Scientist: Our minibinder covers a surface of helices and loops, rich in arginine, lysine and serine, on a helix-turn-helix domain-containing protein from Lactobacillaceae.

The target is: MKIQTLTKEEQRLISFLPAGAERPRSQSELAALLYGNASNENKRKVRKLVNQSILDGAPVGSLHRSYNAGYFLITNEDERLAALQTLRTQSSSLIKRADKLRRTALWTN

The starting binder, our first reference, is: GATYTIEINFVDDPDEKYFAITLDVDGQTVKFDIPMAWVPTREDMIDSVVAEANDSGLDLTDPEVIEAVVDVLAEKYEEALAN

Here is the predicted structure of the unmutated complex.
């Protein structure tokens, strides 16, 4: 059994994320839920929180496409692979998130 | 055709490289970000521009406007890679 060391803010993010990639929750929805409105500044905070939660061991995946885009909790290996594919390019921060996500325990309800 | 203006600025944030976009279409202005990591190809740029504009409240469907935004984004992307 692994002990997660997520912050209170990260735990709150996770409480708003759907399990599985079927109906991901968008940046604007999460910004409104976490921070009170869907301003671009709050959407930016959502992305930073998601990125940090992945480094801290949360199984958070993302989809970046023309519709049904957003964030979800990774529940199986196909979803892990999909999330890893969206992290394919170039920054050292992105590489660190991918390395952590590869090892992170899958979400169980 | 539609009247539009496009401003795209690259932000080299230590944790996330992204493009800050201000788009005005026929007097409706939206602002959204597109992380560099999300758009390694032009096809990804098209998808993200449409998705993020829509997420910001602009129903972006005009192919001329989409192509114009993506052309600027692609130019800025190439400039960012040169660093």
């Amino acid at each position: 059994m692994k002990i997660q060391t997520l912050t209170k803010e990260e735990q709150r993010l996770i409480s708003f994320l759907p399990a599985g990639a079927e109906r991901p929750r968008s940046q604007s929805e999460l910004a409104a839920l976490l921070y009170g409105n869907a301003s671009n500044e709050n959407k930016r905070k959502v992305r930073k929180l998601v990125n940090q939660s992945i480094l801290d061991g949360a199984p958070v995946g993302s989809l970046h496409r023309s519709y049904n885009a957003g964030y979800f909790l990774i529940t199986n290996e196909d979803e892990r692979l999909a999330a890893l594919q969206t992290l394919r390019t170039q920054s050292s921060s992105l590489i660190k998130r991918a390395d952590k996500l590869r090892r992170t325990a899958l979400w169980t309800n | 055709g539609a009247t539009y203006t496009i401003e795209i600025n690259f932000v080299d944030d230590p944790d996330e490289k992204y493009f800050a976009i201000t788009l005005d279409v026929d007097g409706q202005t939206v602002k959204f970000d597109i992380p560099m990591a999300w758009v390694p190809t032009r096809e990804d740029m098209i998808d993200s521009v449409v998705a993020e504009a829509n997420d910001s409240g602009l129903d972006l469907t005009d192919p001329e406007v989409i192509e114009a935004v993506v052309d600027v984004l692609a130019e800025k992307y190439e400039e960012a890679l040169a660093n």

Colleague: All the structures and binding effects we discuss are computed, not measured. Each mutant is compared with the reference, the best design so far.

Scientist: If we swap in Trp38Thr, does the binder hold on any differently?

Colleague: Yes, it is predicted to lose some hold. The loop tryptophan rests against target Arg47 and His64 and hydrogen-bonds to the latter. Threonine keeps only the His64 packing and the binder shifts, suggesting that the large ring helps seat it.

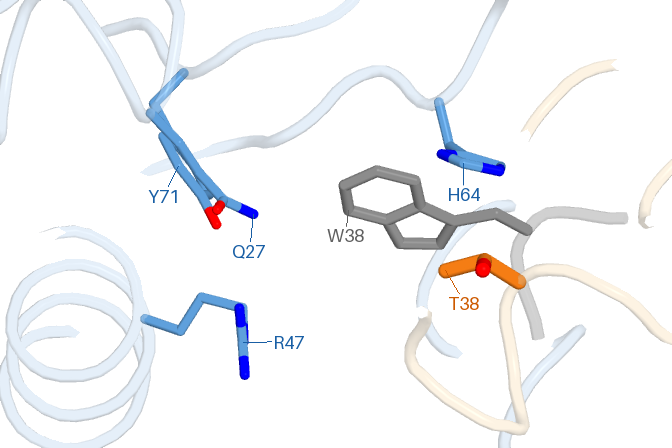
Trp38Thr near target Arg47 and His64, with the old side chain gray, the new orange and target residues blue. Throughout, dashed lines are the polar contacts of just the one model drawn; a bond that most other predictions lack is treated as absent in the text.

Scientist: Are Asp33Asn, Asp55Trp and Tyr77His together harmful or helpful?

Colleague: Very harmful, by prediction, and no reliable placement emerges. In the reference, binder Asp33 forms salt bridges with target Arg44 and Arg47, and binder Asp55 with target Lys43. Losing those charges plausibly hurts, but no single mutation is isolated.

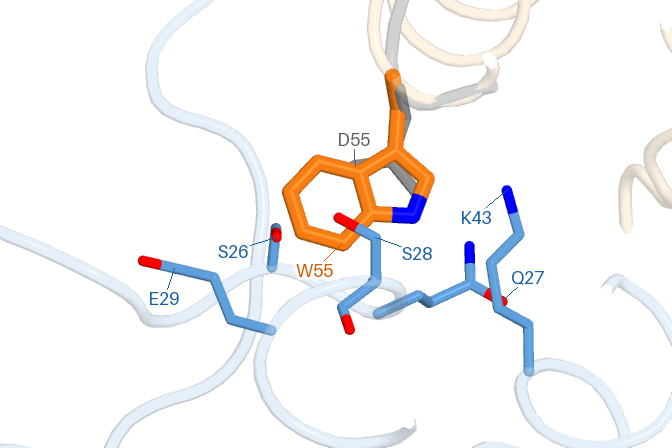
Asp55Trp laid onto the earlier pose, near target Ser26, Ser28 and Lys43.

Scientist: What happens to binding with Tyr77Arg?

Colleague: It is predicted to stay level. Neither side chain at this second-helix position keeps steady contact with the target, and the reference stands.

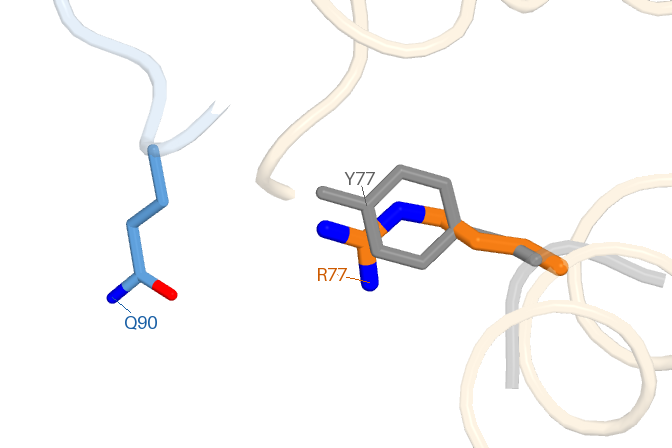
Tyr77Arg with target Gln90.

Scientist: What do Ala37Phe, Trp38Ile and Ser56Gln do to affinity?

Colleague: They reduce predicted affinity. The binder shifts, its Phe37 meeting target His64 and Gln90 and its Ile38 moving to target Thr89 and Ser92. These contacts apparently cannot replace the tryptophan's and the hydrogen bond from binder Ser56 to target Lys43.

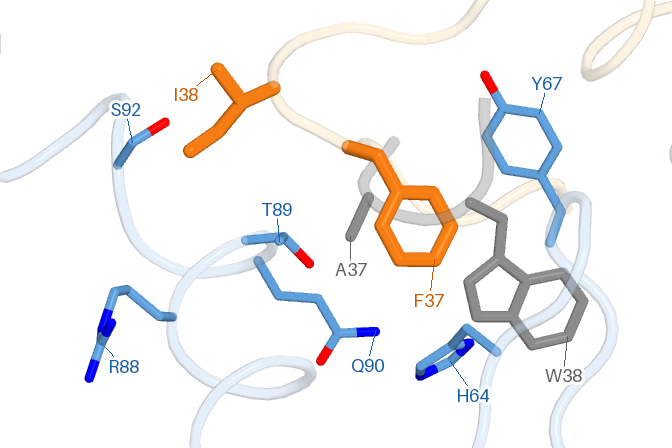
Trp38Ile and Ala37Phe near target His64, Thr89 and Gln90, with the old binder laid onto the new pose.

Scientist: Does Val50Ile make this a weaker binder?

Colleague: No, a stronger one is predicted, and it becomes the reference. Valine, in the first helix, only grazes target Ser66. Isoleucine's extra carbon lets it settle against that residue, perhaps filling a small gap.

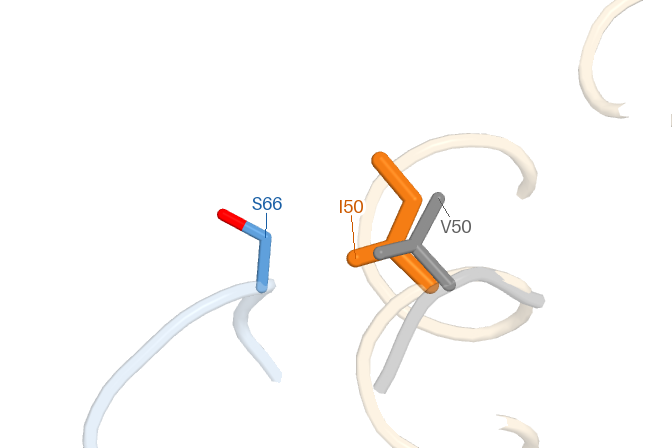
Val50Ile beside target Ser66.

Scientist: Might a mutant with Lys31Glu, Trp38Phe and Asp47Glu bind more poorly?

Colleague: Yes, poorer binding is expected. Binder Glu47 gains hydrogen bonds to target Ser66, but phenylalanine loses the packing against target Arg47 and, lacking a ring NH, the hydrogen bond to target His64. Binder position 31 stays marginal. The loop change is a plausible cause, though not isolated.

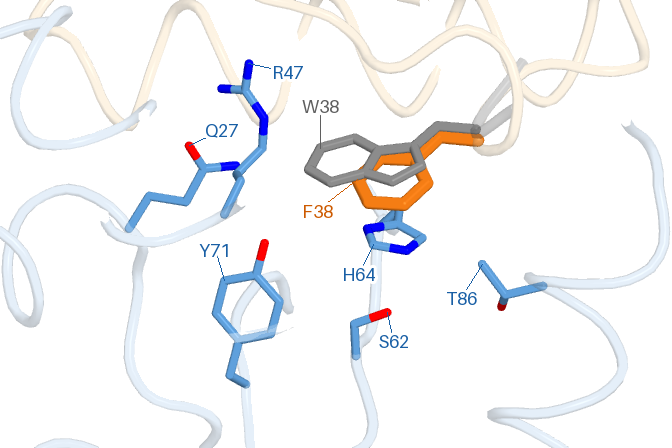
Trp38Phe near target Arg47 and His64.

Scientist: With Asp55His, does the binder hold on any differently?

Colleague: Yes, its predicted hold weakens. This first-helix aspartate hydrogen-bonds to target Ser26 and Ser28 and pairs with target Lys43. Histidine merely lies against target Ser26 and Ala69, so the site seems to prefer a compact, negative acceptor.

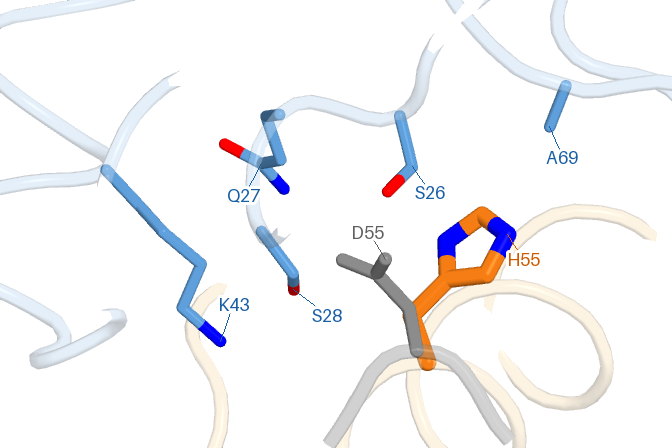
Asp55His near target Ser26, Ser28, Lys43 and Ala69.

Scientist: Do Asp15Asn, Glu16Met and Ala20Val harm or help the complex?

Colleague: They are predicted to harm it greatly. On the second strand, Met16 still touches target Arg47 but cannot form glutamate's salt bridge. Binder position 15 loses a faint contact with target Lys48, while position 20 stays peripheral. Removing acids beside this basic patch is the likely cost.

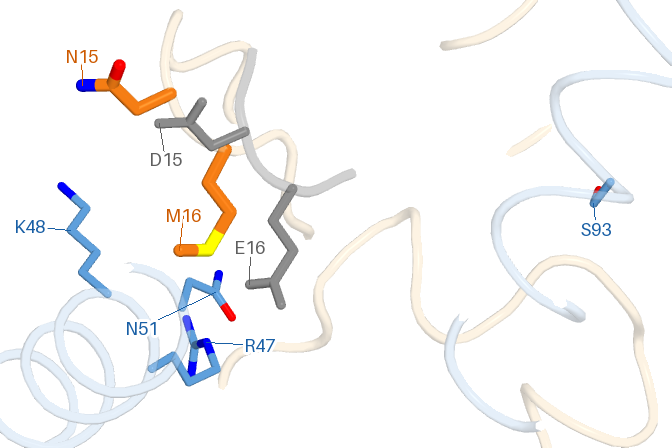
Glu16Met and Asp15Asn near target Arg47 and Lys48.

Scientist: What happens when the binder carries Thr3Glu, Asp44Asn and Ile50Val?

Colleague: Modelled binding stays level, so the reference is kept. Binder Glu3 makes no steady contact, Asn44 brushes target Thr89, and Val50 still meets target Ser66. Since this undoes an earlier gain, opposing effects may be cancelling.

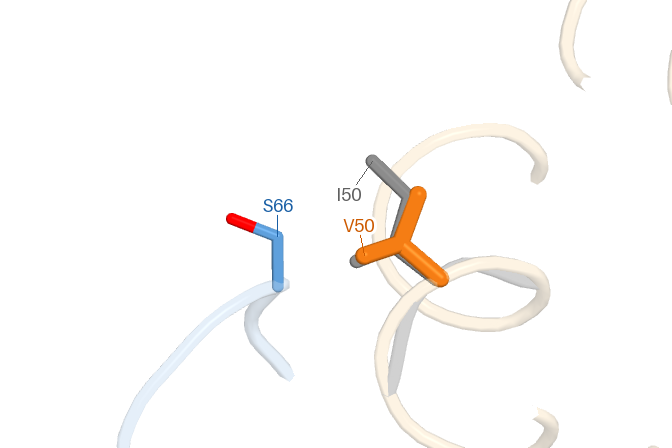
Ile50Val beside target Ser66, with the old binder laid onto the new pose.

Scientist: What does Asp44Asn alone do to affinity?

Colleague: It raises predicted affinity and joins Ile50 in the reference. This first-helix asparagine only skims target Thr89. Elsewhere, binder Lys31 gains a backbone hydrogen bond to target Asn40, while binder Asp33 loses its hydrogen bond there and its packing against the arginines. The contacts do not clearly explain the gain.

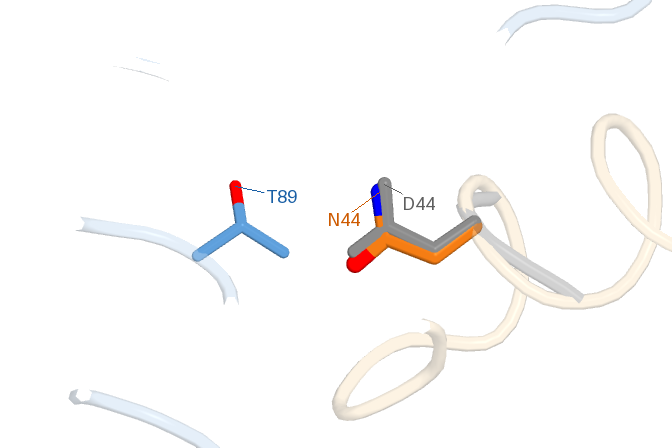
Asp44Asn near target Thr89, with the old binder laid onto the new pose.

Scientist: Do Glu16Asp, Lys17Pro and Ile50Leu make a weaker binder?

Colleague: Yes, far weaker in the predictions. Binder Asp16 keeps the salt bridge to target Arg47 but loses the packing, Pro17 largely withdraws from target Arg97, and Leu50 still meets target Ser66. Proline may also disturb the strand, but this mutant cannot separate the causes.

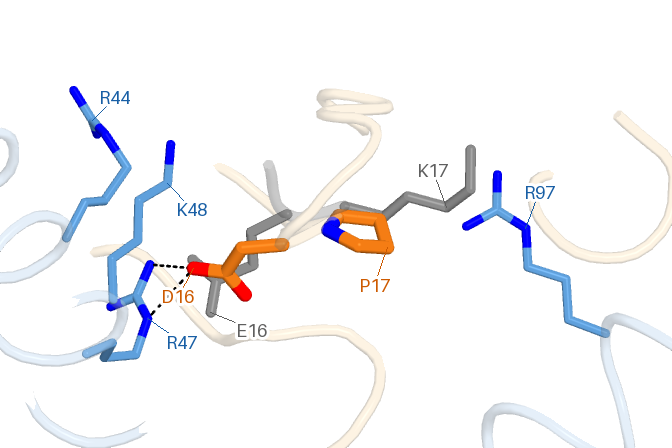
Glu16Asp and Lys17Pro near target Arg47 and Arg97.

Scientist: Might Ala51Arg be expected to bind more poorly?

Colleague: Yes, much poorer binding is expected. The first-helix alanine sits against target Ser66. Arginine reaches target Ala69 and the backbone of target Arg65, but binder Asp47, Ile50 and Asp55 each lose a contact. It probably crowds a close fit, and it brings positive charge to a basic surface.

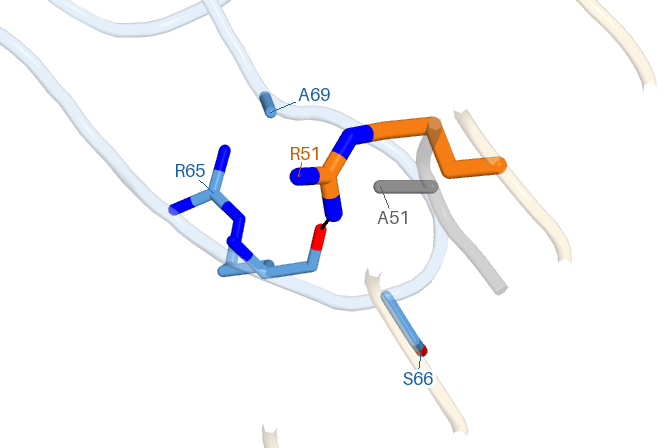
Ala51Arg near target Arg65, Ser66 and Ala69.

Scientist: If we swap in only Ile50Leu, does the hold change?

Colleague: Yes, it is predicted to weaken sharply, so this mutation could account for the earlier loss alongside Glu16Asp and Lys17Pro. Leucine still touches target Ser66, and binder Asp55 loses its packing against target Ser28. That hardly explains so large a drop, though where the side chain branches may matter.

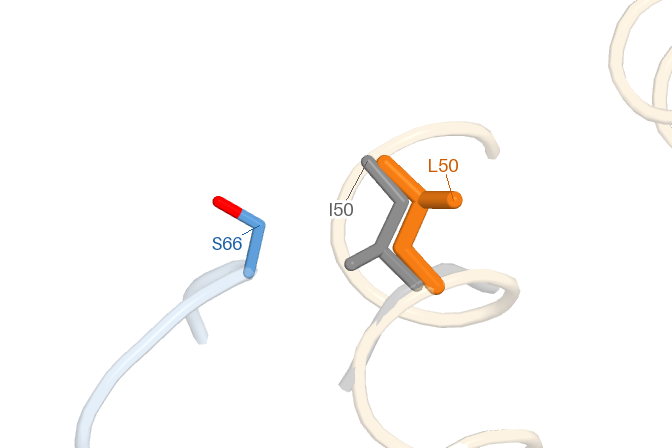
Ile50Leu beside target Ser66.

Scientist: Are Asp33Glu, Ile34Val and Ala37Asp harmful or helpful?

Colleague: Helpful, by prediction, and all three enter the reference. Before, Asp33 on the third strand bridges only to target Arg44, whereas the longer glutamate also reaches target Arg47. Binder Val34 has no steady contact, and Asp37 touches target Gln90 as alanine does. The added reach is a plausible reason, but credit belongs to the set.

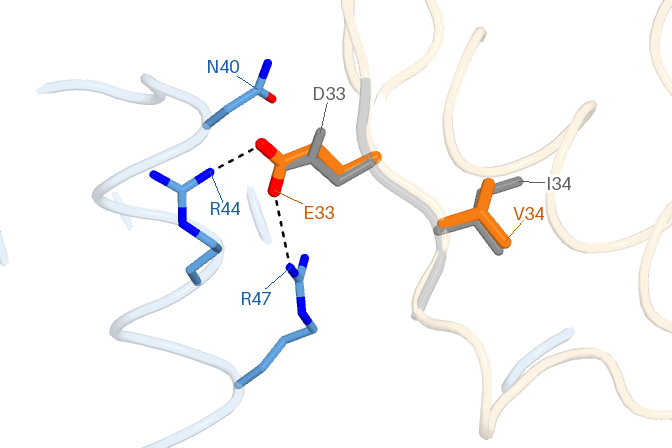
Asp33Glu and Ile34Val near target Asn40, Arg44 and Arg47.

Scientist: What happens to binding with Tyr18Leu?

Colleague: It is expected to stay level, and the reference keeps tyrosine. On the second strand, leucine retains the packing against target Arg44 without the hydrogen bond. That bond may be dispensable, or a new salt bridge from binder Asp13 to the same arginine may compensate.

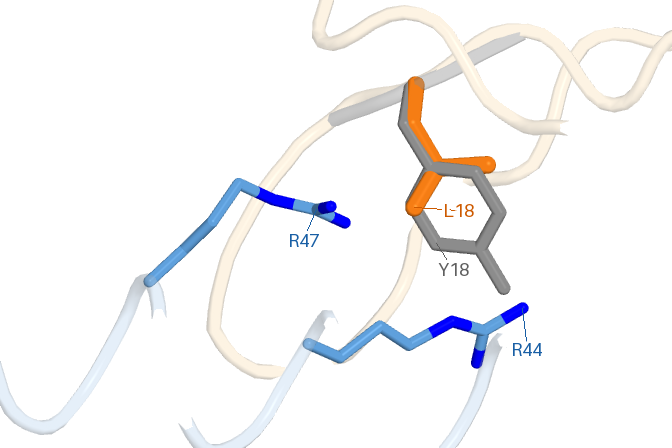
Tyr18Leu near target Arg44 and Arg47.

Scientist: What does Phe32His do to affinity?

Colleague: It greatly reduces predicted affinity. Both third-strand residues scarcely reach target Asn40, yet binder Lys31 loses its backbone hydrogen bond there and binder Lys17 leaves target Arg97. The effect looks indirect, perhaps because phenylalanine supports the binder's fold.

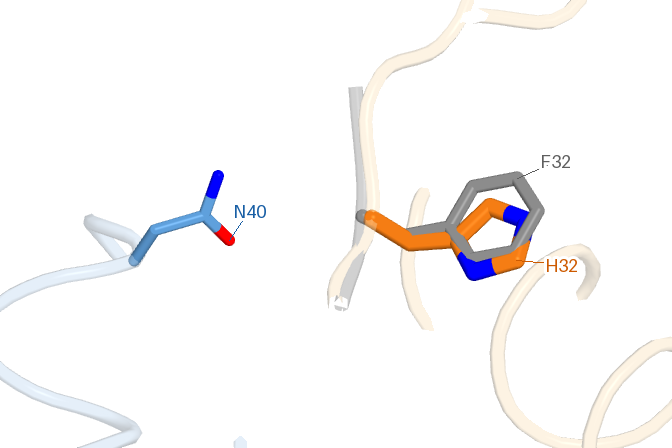
Phe32His near target Asn40.

Scientist: Which design comes out best overall?

Colleague: The one carrying Asp33Glu, Ile34Val, Ala37Asp, Asp44Asn and Val50Ile. It is predicted to bind far better than the start, with a confidently modelled interface.

Its sequence is: GATYTIEINFVDDPDEKYFAITLDVDGQTVKFEVPMDWVPTRENMIDSVIAEANDSGLDLTDPEVIEAVVDVLAEKYEEALAN

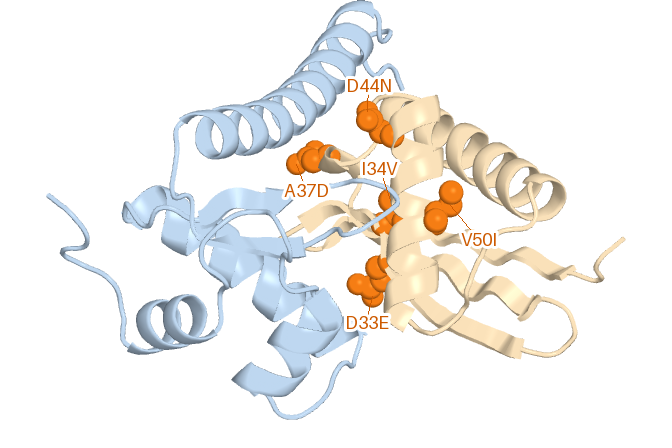
The whole final complex, with the target pale blue, the binder pale orange and side chains that differ from the start as orange spheres.

Scientist: So what does this target want from a binder?

Colleague: The predictions favor acids facing its basic helix: binder Asp15 at target Lys48, Glu16 at target Arg47, Glu33 at target Arg44 and Arg47, and Asp55 at target Lys43 and the nearby serines. They also favor a close fit, with binder Trp38 against target Arg47 and His64, and the beta-branched Ile50 and small Ala51 against target Ser66. More acid is not always better, since binder position 44 prefers neutral asparagine.

On the binder, leucine at 18 and arginine at 77 appear tolerated. The predictions argue against removing the interface acids, shrinking Trp38, placing leucine at 50 or arginine at 51, and making Phe32 polar, even though it hardly meets the target.